Side-chain swaps in an antibody Fv against ribosomal protein bS6

A tyrosine on a beta strand, offering both an aromatic face and a hydroxyl group, is the most distinctive residue of the site considered here. It belongs to the target, small ribosomal subunit protein bS6 from the Microgenomates group, whose nearby strands and loops mix nonpolar side chains with polar and charged ones. The structures and binding outcomes that follow all come from computation, and none has been measured.

Target sequence: MNKYDLTMLVKSTEGVEDKMEKLVKALNGKAGRMVEMGKKQLAYPIKKLSEAHYLTWTLELESPSVVQLERKLTVDRDVIRHLLVRNK

Starting Fv sequence: VH: QVQLVQSGAEVKKPGSSVKVSCKASGYTFILYATHWVRQAPGQGLEWIGVINLYFGILAYNQKFKGRATITADKSTSTAYMELSSLRSEDTAVYYCARGYSPTASLDAFFDVWGQGTLVTVSS VL: QIQLTQSPSSLSASVGDRVTITCSASSSISYLYWYQQKPGKAPKAWIYKASTLQSGVPSRFSGSGSGTDYTLTISSLQPEDFATYYCQQQSSYPPTFGGGTKVEIK

Modelled complex:
Amino acid sequence: MNKYDLTMLVKSTEGVEDKMEKLVKALNGKAGRMVEMGKKQLAYPIKKLSEAHYLTWTLELESPSVVQLERKLTVDRDVIRHLLVRNK
Amino acid sequence: QVQLVQSGAEVKKPGSSVKVSCKASGYTFILYATHWVRQAPGQGLEWIGVINLYFGILAYNQKFKGRATITADKSTSTAYMELSSLRSEDTAVYYCARGYSPTASLDAFFDVWGQGTLVTVSS
Amino acid sequence: QIQLTQSPSSLSASVGDRVTITCSASSSISYLYWYQQKPGKAPKAWIYKASTLQSGVPSRFSGSGSGTDYTLTISSLQPEDFATYYCQQQSSYPPTFGGGTKVEIK
């Protein structure tokens, strides 16, 4: 397994930690504790929002699971933006 | 190589404005936060603010809110900091610095610094 | 915002001395960071998350601490270690820095 850092921008934090834990577990990975960085004012509107919640995780995933996670996050209507970066 | 290169030194009169540039190279500029920090002569470091284009983050130290304006141009990989209504106590070296991780965490560490830009405010 | 108080503000020491610099936070923080700055130069990232040395930092440097009280130690001072050291927190925005500790040759 490799370590990854995930950053997500969401409209609401409700249910997000549980949903992410279930998703990562279904991909045979491990999710660390979700860290809420707070609600932040956006420098410009993203999907017509002027503010959003900023969330981070440390994840452990196998390479094929990373591809599946990226696909699921990209199509999730509750995820405004995400960035998944391999931790060296 | 990862690098931040700032514009040259400026001499300004009280009441004017200064705009400092910070050109990034060697990394994907929009993914990393760019911070601005200043250091008055013989003094410590003071954080001014931050921009991250990918996540739409723009934040200022309350001390500078209303006077500082941070912008960035993704096409040139350049961040800017403008400080208006200059006073003599604004005389300082102004640095841009990159956050350690592109995830822009609150516990981000400034791992790459520009060379600094001396701004002198005198009549 | 969280204030960081460094002690001492300056010190004079000889090559080979053990040097300890302290940084105290006004409230508990998760991790503290250290920078080294030489005159006329930008700060350099030095110690990550209280105790992890950045690449290229000599093993004579160490960091420790938790909560509000943190230290940077140089086990045997070398000529290239004469600099000002700054602590920094970013557990609570705005990020803040200590006032610095200048390490000078005796």
């Amino acid at each position: 397994m490799n370590k990854y850092d995930l950053t997500m921008l969401v409209k609401s934090t409700e249910g997000v930690e549980d949903k992410m834990e279930k998703l990562v577990k279904a991909l045979n990975g491990k999710a660390g504790r979700m860290v809420e960085m707070g609600k932040k004012q956006l420098a410009y509107p993203i999907k017509k929002l002027s503010e959003a919640h900023y969330l981070t995780w440390t994840l452990e995933l196998e390479s094929p699971s990373v591809v599946q996670l990226e696909r699921k996050l990209t199509v999730d209507r509750d995820v405004i933006r995400h960035l998944l970066v391999r931790n060296k | 190589q990862v690098q931040l290169v700032q514009s040259g030194a400026e001499v300004k009169k009280p009441g004017s404005s200064v705009k400092v540039s910070c050109k990034a190279s060697g990394y994907t500029f929009i993914l990393y936060a760019t911070h601005w920090v200043r250091q008055a002569p013989g003094q410590g470091l003071e954080w001014i603010g931050v921009i991250n284009l990918y996540f739409g983050i723009l934040a200022y130290n309350q001390k500078f809110k209303g006077r500082a304006t941070i912008t960035a141009d993704k096409s040139t990989s350049t961040a800017y900091m403008e400080l208006s209504s200059l006073r003599s106590e604004d005389t300082a070296v102004y640095y841009c610095a990159r956050g350690y991780s592109p995830t822009a965490s609150l516990d981000a560490f400034f791992d790459v610094w520009g060379q600094g830009t001396l701004v002198t405010v005198s009549s | 915002q969280i204030q960081l108080t460094q002690s001492p503000s300056s010190l004079s020491a000889s090559v080979g001395d053990r040097v300890t610099i302290t940084c105290s936070a006004s409230s508990s923080i998760s991790y503290l960071y250290w920078y080294q700055q030489k005159p006329g130069k930008a700060p350099k990232a030095w110690i990550y998350k209280a105790s992890t040395l950045q690449s290229g930092v000599p093993s004579r440097f160490s960091g420790s601490g938790s909560g509000t009280d943190y230290t940077l130690t140089i086990s045997s001072l070398q000529p290239e270690d004469f600099a000002t050291y700054y602590c920094q927190q970013q557990s609570s925005y705005p990020p803040t820095f200590g006032g610095g500790t200048k390490v000078e040759i005796k």

HC and LC denote the binder's heavy and light chains, each numbered sequentially rather than by an antibody convention. Every candidate is made from the best design so far and compared with it.

The first candidate carries HC Leu31Trp, which replaces a branched aliphatic side chain in CDR-H1 with a broad indole ring. The starting design cannot be placed reliably on the target, so the leucine has no assignable partners. The swap is predicted to be neutral. The candidate's placement is also uncertain, and no contacts are available to explain the result. Extra aromatic surface here brings no evident advantage, and leucine stays.

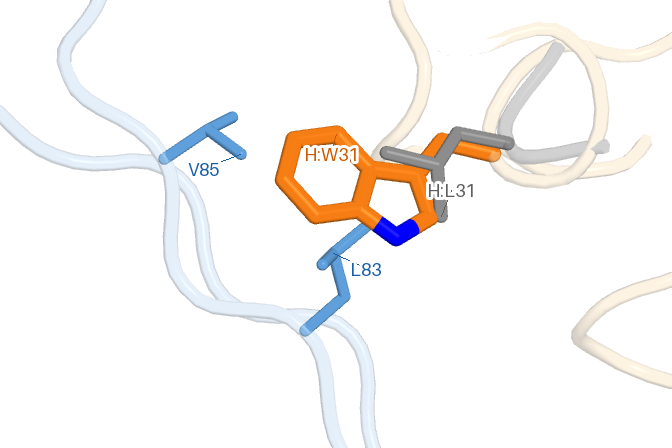
HC Leu31Trp near target Leu83 and Val85, with the old side chain in gray, the new one in orange and target residues in blue. In every panel, a dashed line is a polar contact in that particular model; some don't hold up in repeat predictions, and the text doesn't count them.

In CDR-H3, HC Thr103Tyr keeps a hydroxyl group but moves it to the end of a ring. What the threonine touches in the starting design is likewise unknown. This swap is predicted to be deleterious, and no dependable binding geometry emerges. Tyrosine may be too large for the position, though that inference rests on chemistry alone.

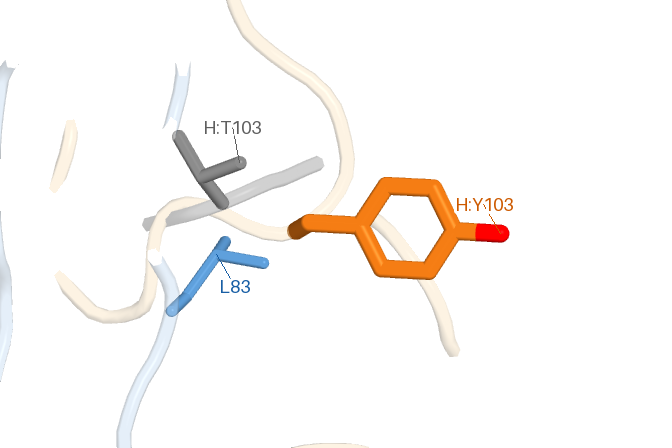
HC Thr103Tyr near target Leu83, with the old binder superimposed on the new pose.

One residue earlier, HC Pro102Trp exchanges a compact proline, whose partners are also undefined, for the largest side chain. The prediction is again deleterious, with the complex still unresolved. Proline restricts the backbone, so replacing it could loosen CDR-H3 while adding bulk that is hard to accommodate. The starting design remains the best design so far.

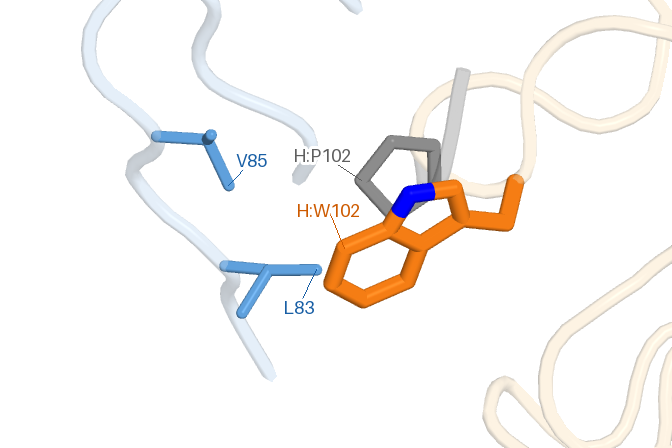
HC Pro102Trp beside target Leu83 and Val85.

HC Leu106Phe puts a flat aromatic ring in place of a CDR-H3 leucine that has no assignable contacts. The swap is predicted to be beneficial. The Fv now takes a well-defined position, with HC Phe106 resting against target Met37 and Tyr54. A phenyl ring pairs well with both the polarizable sulfur of methionine and another aromatic ring, which probably helps anchor the loop on these strands. HC Phe106 is carried forward.

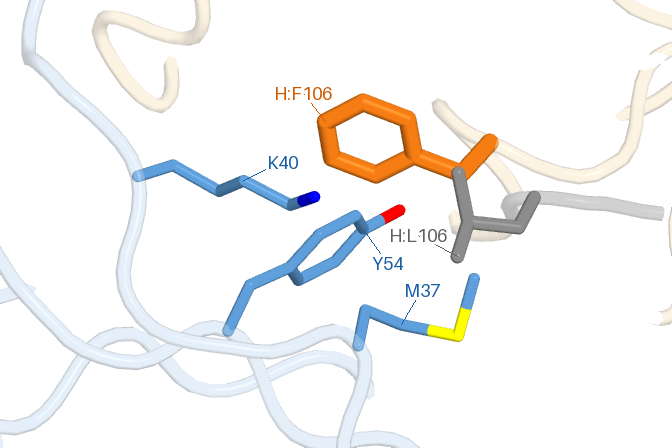
HC Leu106Phe with target Met37, Lys40 and Tyr54.

The next candidate introduces HC Thr103His. In the best design so far, the threonine lies against target Asp5, Thr7, Leu83 and Val85, and its backbone forms a hydrogen bond to target Thr7. Histidine is predicted to be deleterious, and the binder's orientation becomes uncertain. Threonine's methyl and hydroxyl groups seem suited to this partly nonpolar, partly polar patch, where an imidazole ring may not fit.

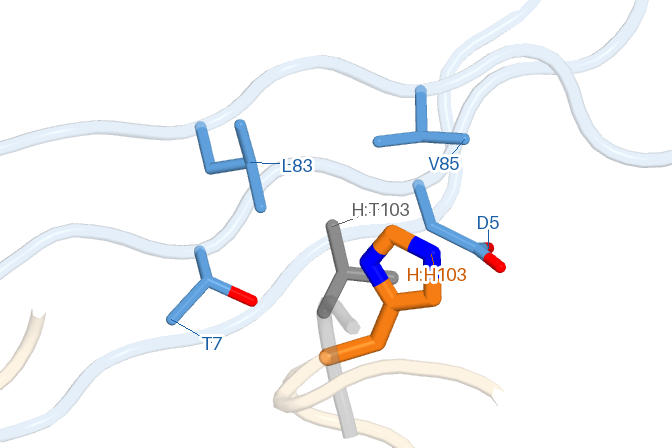
HC Thr103His among target Asp5, Thr7, Leu83 and Val85.

In CDR-H2, HC Ile51Trp enlarges a residue that touches Ala43 in a target loop. The effect is predicted to be deleterious. There is no trustworthy arrangement from which to read new contacts. This position near the base of CDR-H2 commonly faces partly into the antibody domain, so an indole might disturb the loop's own support.

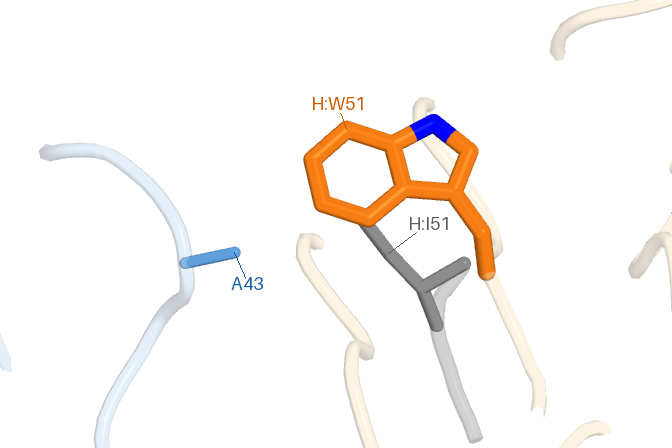
HC Ile51Trp next to target Ala43.

HC Gly56Tyr adds a phenolic side chain where CDR-H2 has none. The glycine meets target Ala43 through a hydrogen bond between the two backbones. This swap is predicted to be deleterious and leaves the Fv without a settled position. Backbone pairing brings chains close together, and a large ring plausibly needs more room than that approach allows.

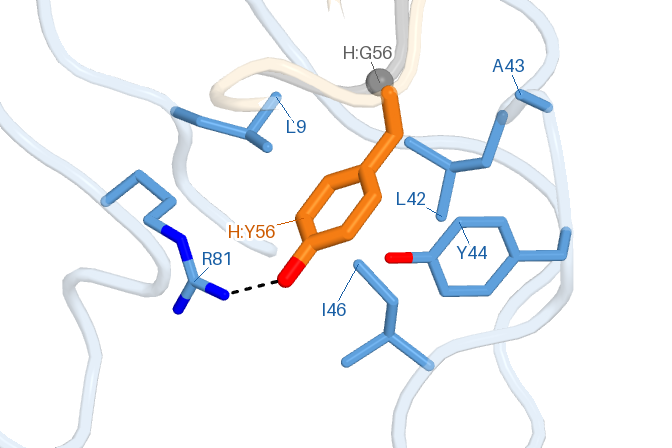
HC Gly56Tyr with target Leu9, Leu42, Ala43, Tyr44, Ile46 and Arg81.

Nearby, HC Leu58Val shortens a side chain and moves its branch point next to the main chain. The leucine contacts target Ala43 and shares a backbone hydrogen bond with target Gln41. Valine is predicted to be deleterious, and the complex is no longer reliably defined. Shorter reach or altered backbone preferences could upset the pairing with the target loop, but the two explanations cannot be separated here.

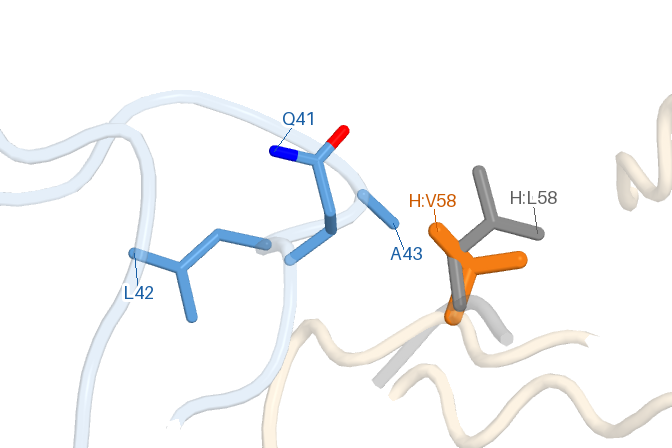
HC Leu58Val alongside target Gln41, Leu42 and Ala43.

HC Thr103Gln offers a flexible amide to the patch that threonine covers, formed by target Asp5, Thr7, Leu83 and Val85. The swap is predicted to be strongly deleterious. No credible placement remains. Glutamine is polar, like threonine, but it is longer and lacks the branch beside the backbone, which suggests that polarity cannot substitute for compact shape at this position.

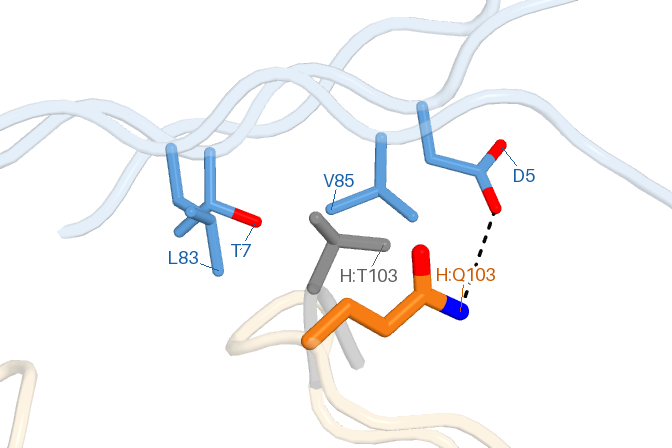
HC Thr103Gln with target Asp5, Thr7, Leu83 and Val85.

HC Gly56Ala adds a methyl group to the residue whose backbone pairs with target Ala43. This swap is predicted to be strongly beneficial. Alanine preserves the hydrogen bond and also nestles against target Leu42 and Tyr44. The methyl probably fills a small nonpolar space that suits tyrosine poorly, and it may also reduce the loop's flexibility. The best design so far now carries HC Ala56 together with HC Phe106.

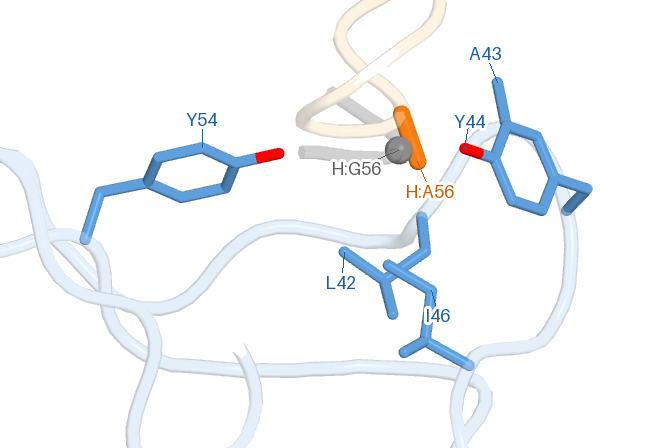
HC Gly56Ala with target Leu42, Ala43, Tyr44, Ile46 and Tyr54.

Back in CDR-H3, HC Ser105Pro replaces a small polar residue that makes no persistent contact with the target. A strongly beneficial effect is predicted. The proline ring lies against target Thr7, and contacts shift in CDR-H2 as well: HC Tyr54 now touches target His82, HC Phe55 ceases to, and HC Leu58 loses its packing with target Ala43. Proline may hold CDR-H3 in a shape suited to the target while supplying new contact surface, although the adjustment elsewhere could contribute too. HC Pro105 joins the retained swaps.

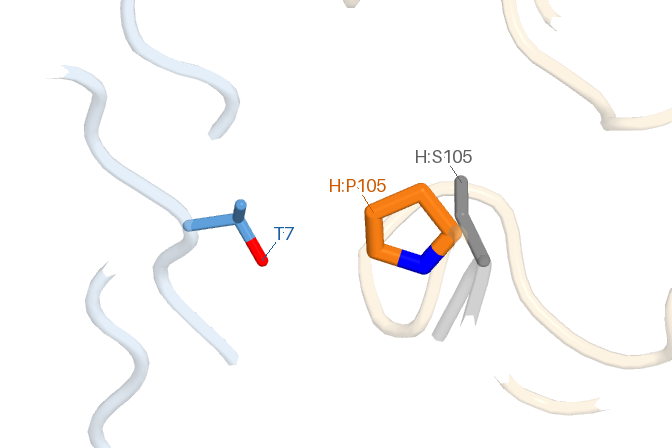
HC Ser105Pro beside target Thr7.

HC Thr103Asn substitutes a polar residue of similar size. At this stage the threonine touches target Asp5, Leu83 and Val85, with its backbone hydrogen-bonded to target Thr7. The swap is predicted to be deleterious. Asparagine keeps that bond and the contacts with target Asp5 and Val85, but loses target Leu83. An amide is probably a poor replacement for threonine's methyl group against leucine. Tyrosine, histidine and glutamine also lack that compact, methyl-bearing branch.

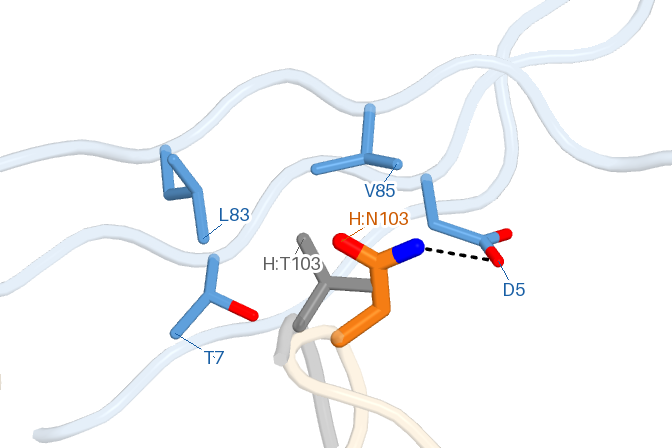
HC Thr103Asn near target Asp5, Thr7, Leu83 and Val85.

HC Phe55Arg trades an aromatic side chain in CDR-H2 for a long, positively charged one. The phenylalanine sits among target Thr7, Leu9, Tyr54 and Leu83, and its backbone hydrogen-bonds to target Tyr54. Arginine is predicted to be strongly deleterious, with no reliable geometry for the complex. The likely cost is twofold: ring packing is lost, and a charge is brought to a largely nonpolar surface that cannot replace the water around it.

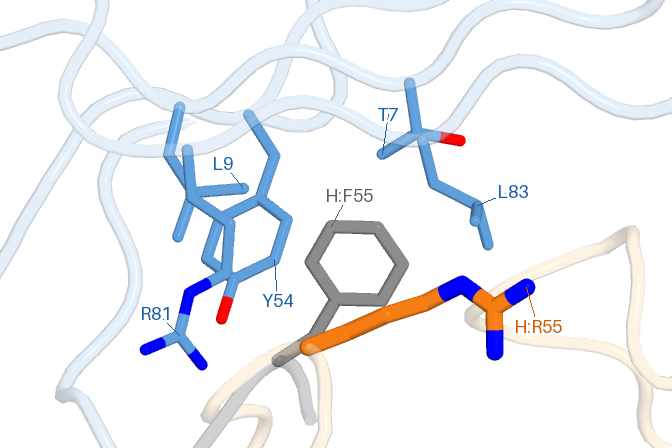
HC Phe55Arg among target Thr7, Leu9, Tyr54, Arg81 and Leu83.

With HC Ala56Trp, an indole is added to the residue that touches target Leu42 and Tyr44 and pairs with the backbone of target Ala43. The prediction is strongly deleterious. Tryptophan keeps the backbone bond and contacts target Leu9, Tyr44, Ile46, Ile80 and Arg81, but no longer Leu42. Elsewhere, the backbone of HC Leu53 loses its hydrogen bond to target Tyr44, and HC Pro102 parts from target Leu83. The ring appears to make room for itself by displacing other parts of the binder, so one residue can touch more of the target while the interface as a whole suffers.

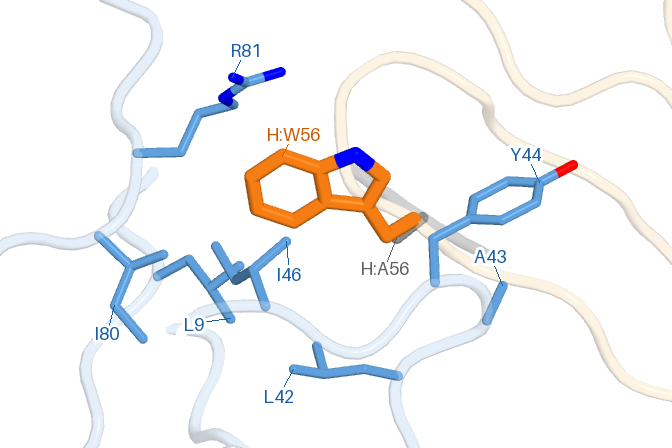
HC Ala56Trp with target Leu9, Leu42, Ala43, Tyr44, Ile46, Ile80 and Arg81.

HC Tyr54Glu places a carboxylate in CDR-H2. The binder's tyrosine lies against target Arg81 and His82, with hydrogen bonds from its backbone to that arginine and from its side chain to the histidine's backbone. This swap is predicted to be strongly deleterious, and the Fv can no longer be positioned with confidence. Although glutamate could in principle pair with arginine, it probably cannot reproduce the ring's broad surface or the reach and hydrogen-bond donation of its hydroxyl.

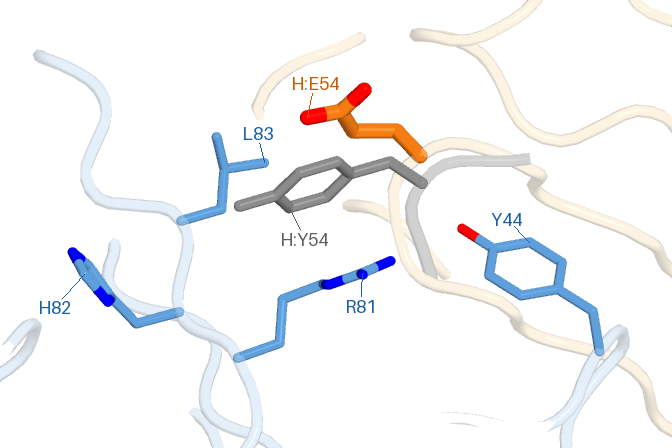
HC Tyr54Glu near target Tyr44, Arg81, His82 and Leu83.

HC Phe55Val keeps a nonpolar side chain at the position that contacts target Thr7, Leu9, Tyr54 and Leu83. Valine is predicted to be strongly deleterious. Its contacts cannot be assigned because the placement is unreliable. Taken with the arginine result, this suggests that the position needs the size and flat shape of a ring as well as nonpolar character.

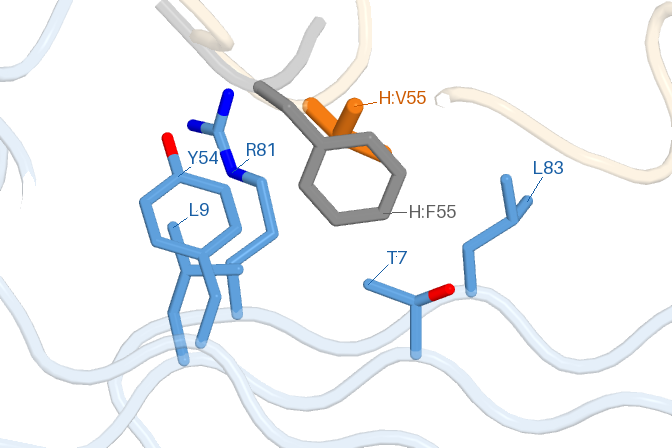
HC Phe55Val with target Thr7, Leu9, Tyr54, Arg81 and Leu83.

The best design overall carries HC Gly56Ala/Ser105Pro/Leu106Phe, with the LC unchanged. Relative to the start, the combination is predicted to be strongly beneficial, and its interface is modelled with confidence.

Final Fv sequence: VH: QVQLVQSGAEVKKPGSSVKVSCKASGYTFILYATHWVRQAPGQGLEWIGVINLYFAILAYNQKFKGRATITADKSTSTAYMELSSLRSEDTAVYYCARGYSPTAPFDAFFDVWGQGTLVTVSS VL: QIQLTQSPSSLSASVGDRVTITCSASSSISYLYWYQQKPGKAPKAWIYKASTLQSGVPSRFSGSGSGTDYTLTISSLQPEDFATYYCQQQSSYPPTFGGGTKVEIK

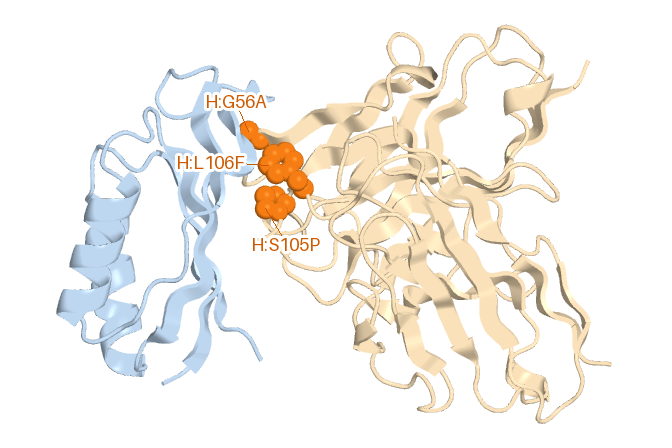
The whole final complex, with the target in pale blue, the binder in pale orange and the side chains of HC Gly56Ala/Ser105Pro/Leu106Phe as orange spheres.

Against this target, the predictions favor an interface carried by CDR-H2 and CDR-H3, with HC Leu31 adding a contact to target Leu83. In CDR-H2 they favor aromatic rings at HC Tyr54, against target Arg81 and His82, and at HC Phe55, across target Thr7, Leu9, Tyr54 and Leu83. HC position 56 does best with alanine, small enough to fit against target Leu42 and Tyr44 while its backbone pairs with target Ala43. The backbone of HC Leu53 bonds to target Tyr44, and HC Ile57 helps cover target Tyr54.

In CDR-H3, the predictions favor prolines at HC positions 102 and 105, against target Leu83 and Thr7 respectively, a compact threonine at HC position 103, and phenylalanine at HC position 106 against target Met37, Lys40 and Tyr54. They disfavor large rings at HC positions 51, 56, 102 and 103, amides in place of HC Thr103, valine at HC positions 55 and 58, and the charged replacements tried for the CDR-H2 aromatics. The favored pattern is modest added nonpolar surface that leaves the close backbone approach to the target intact.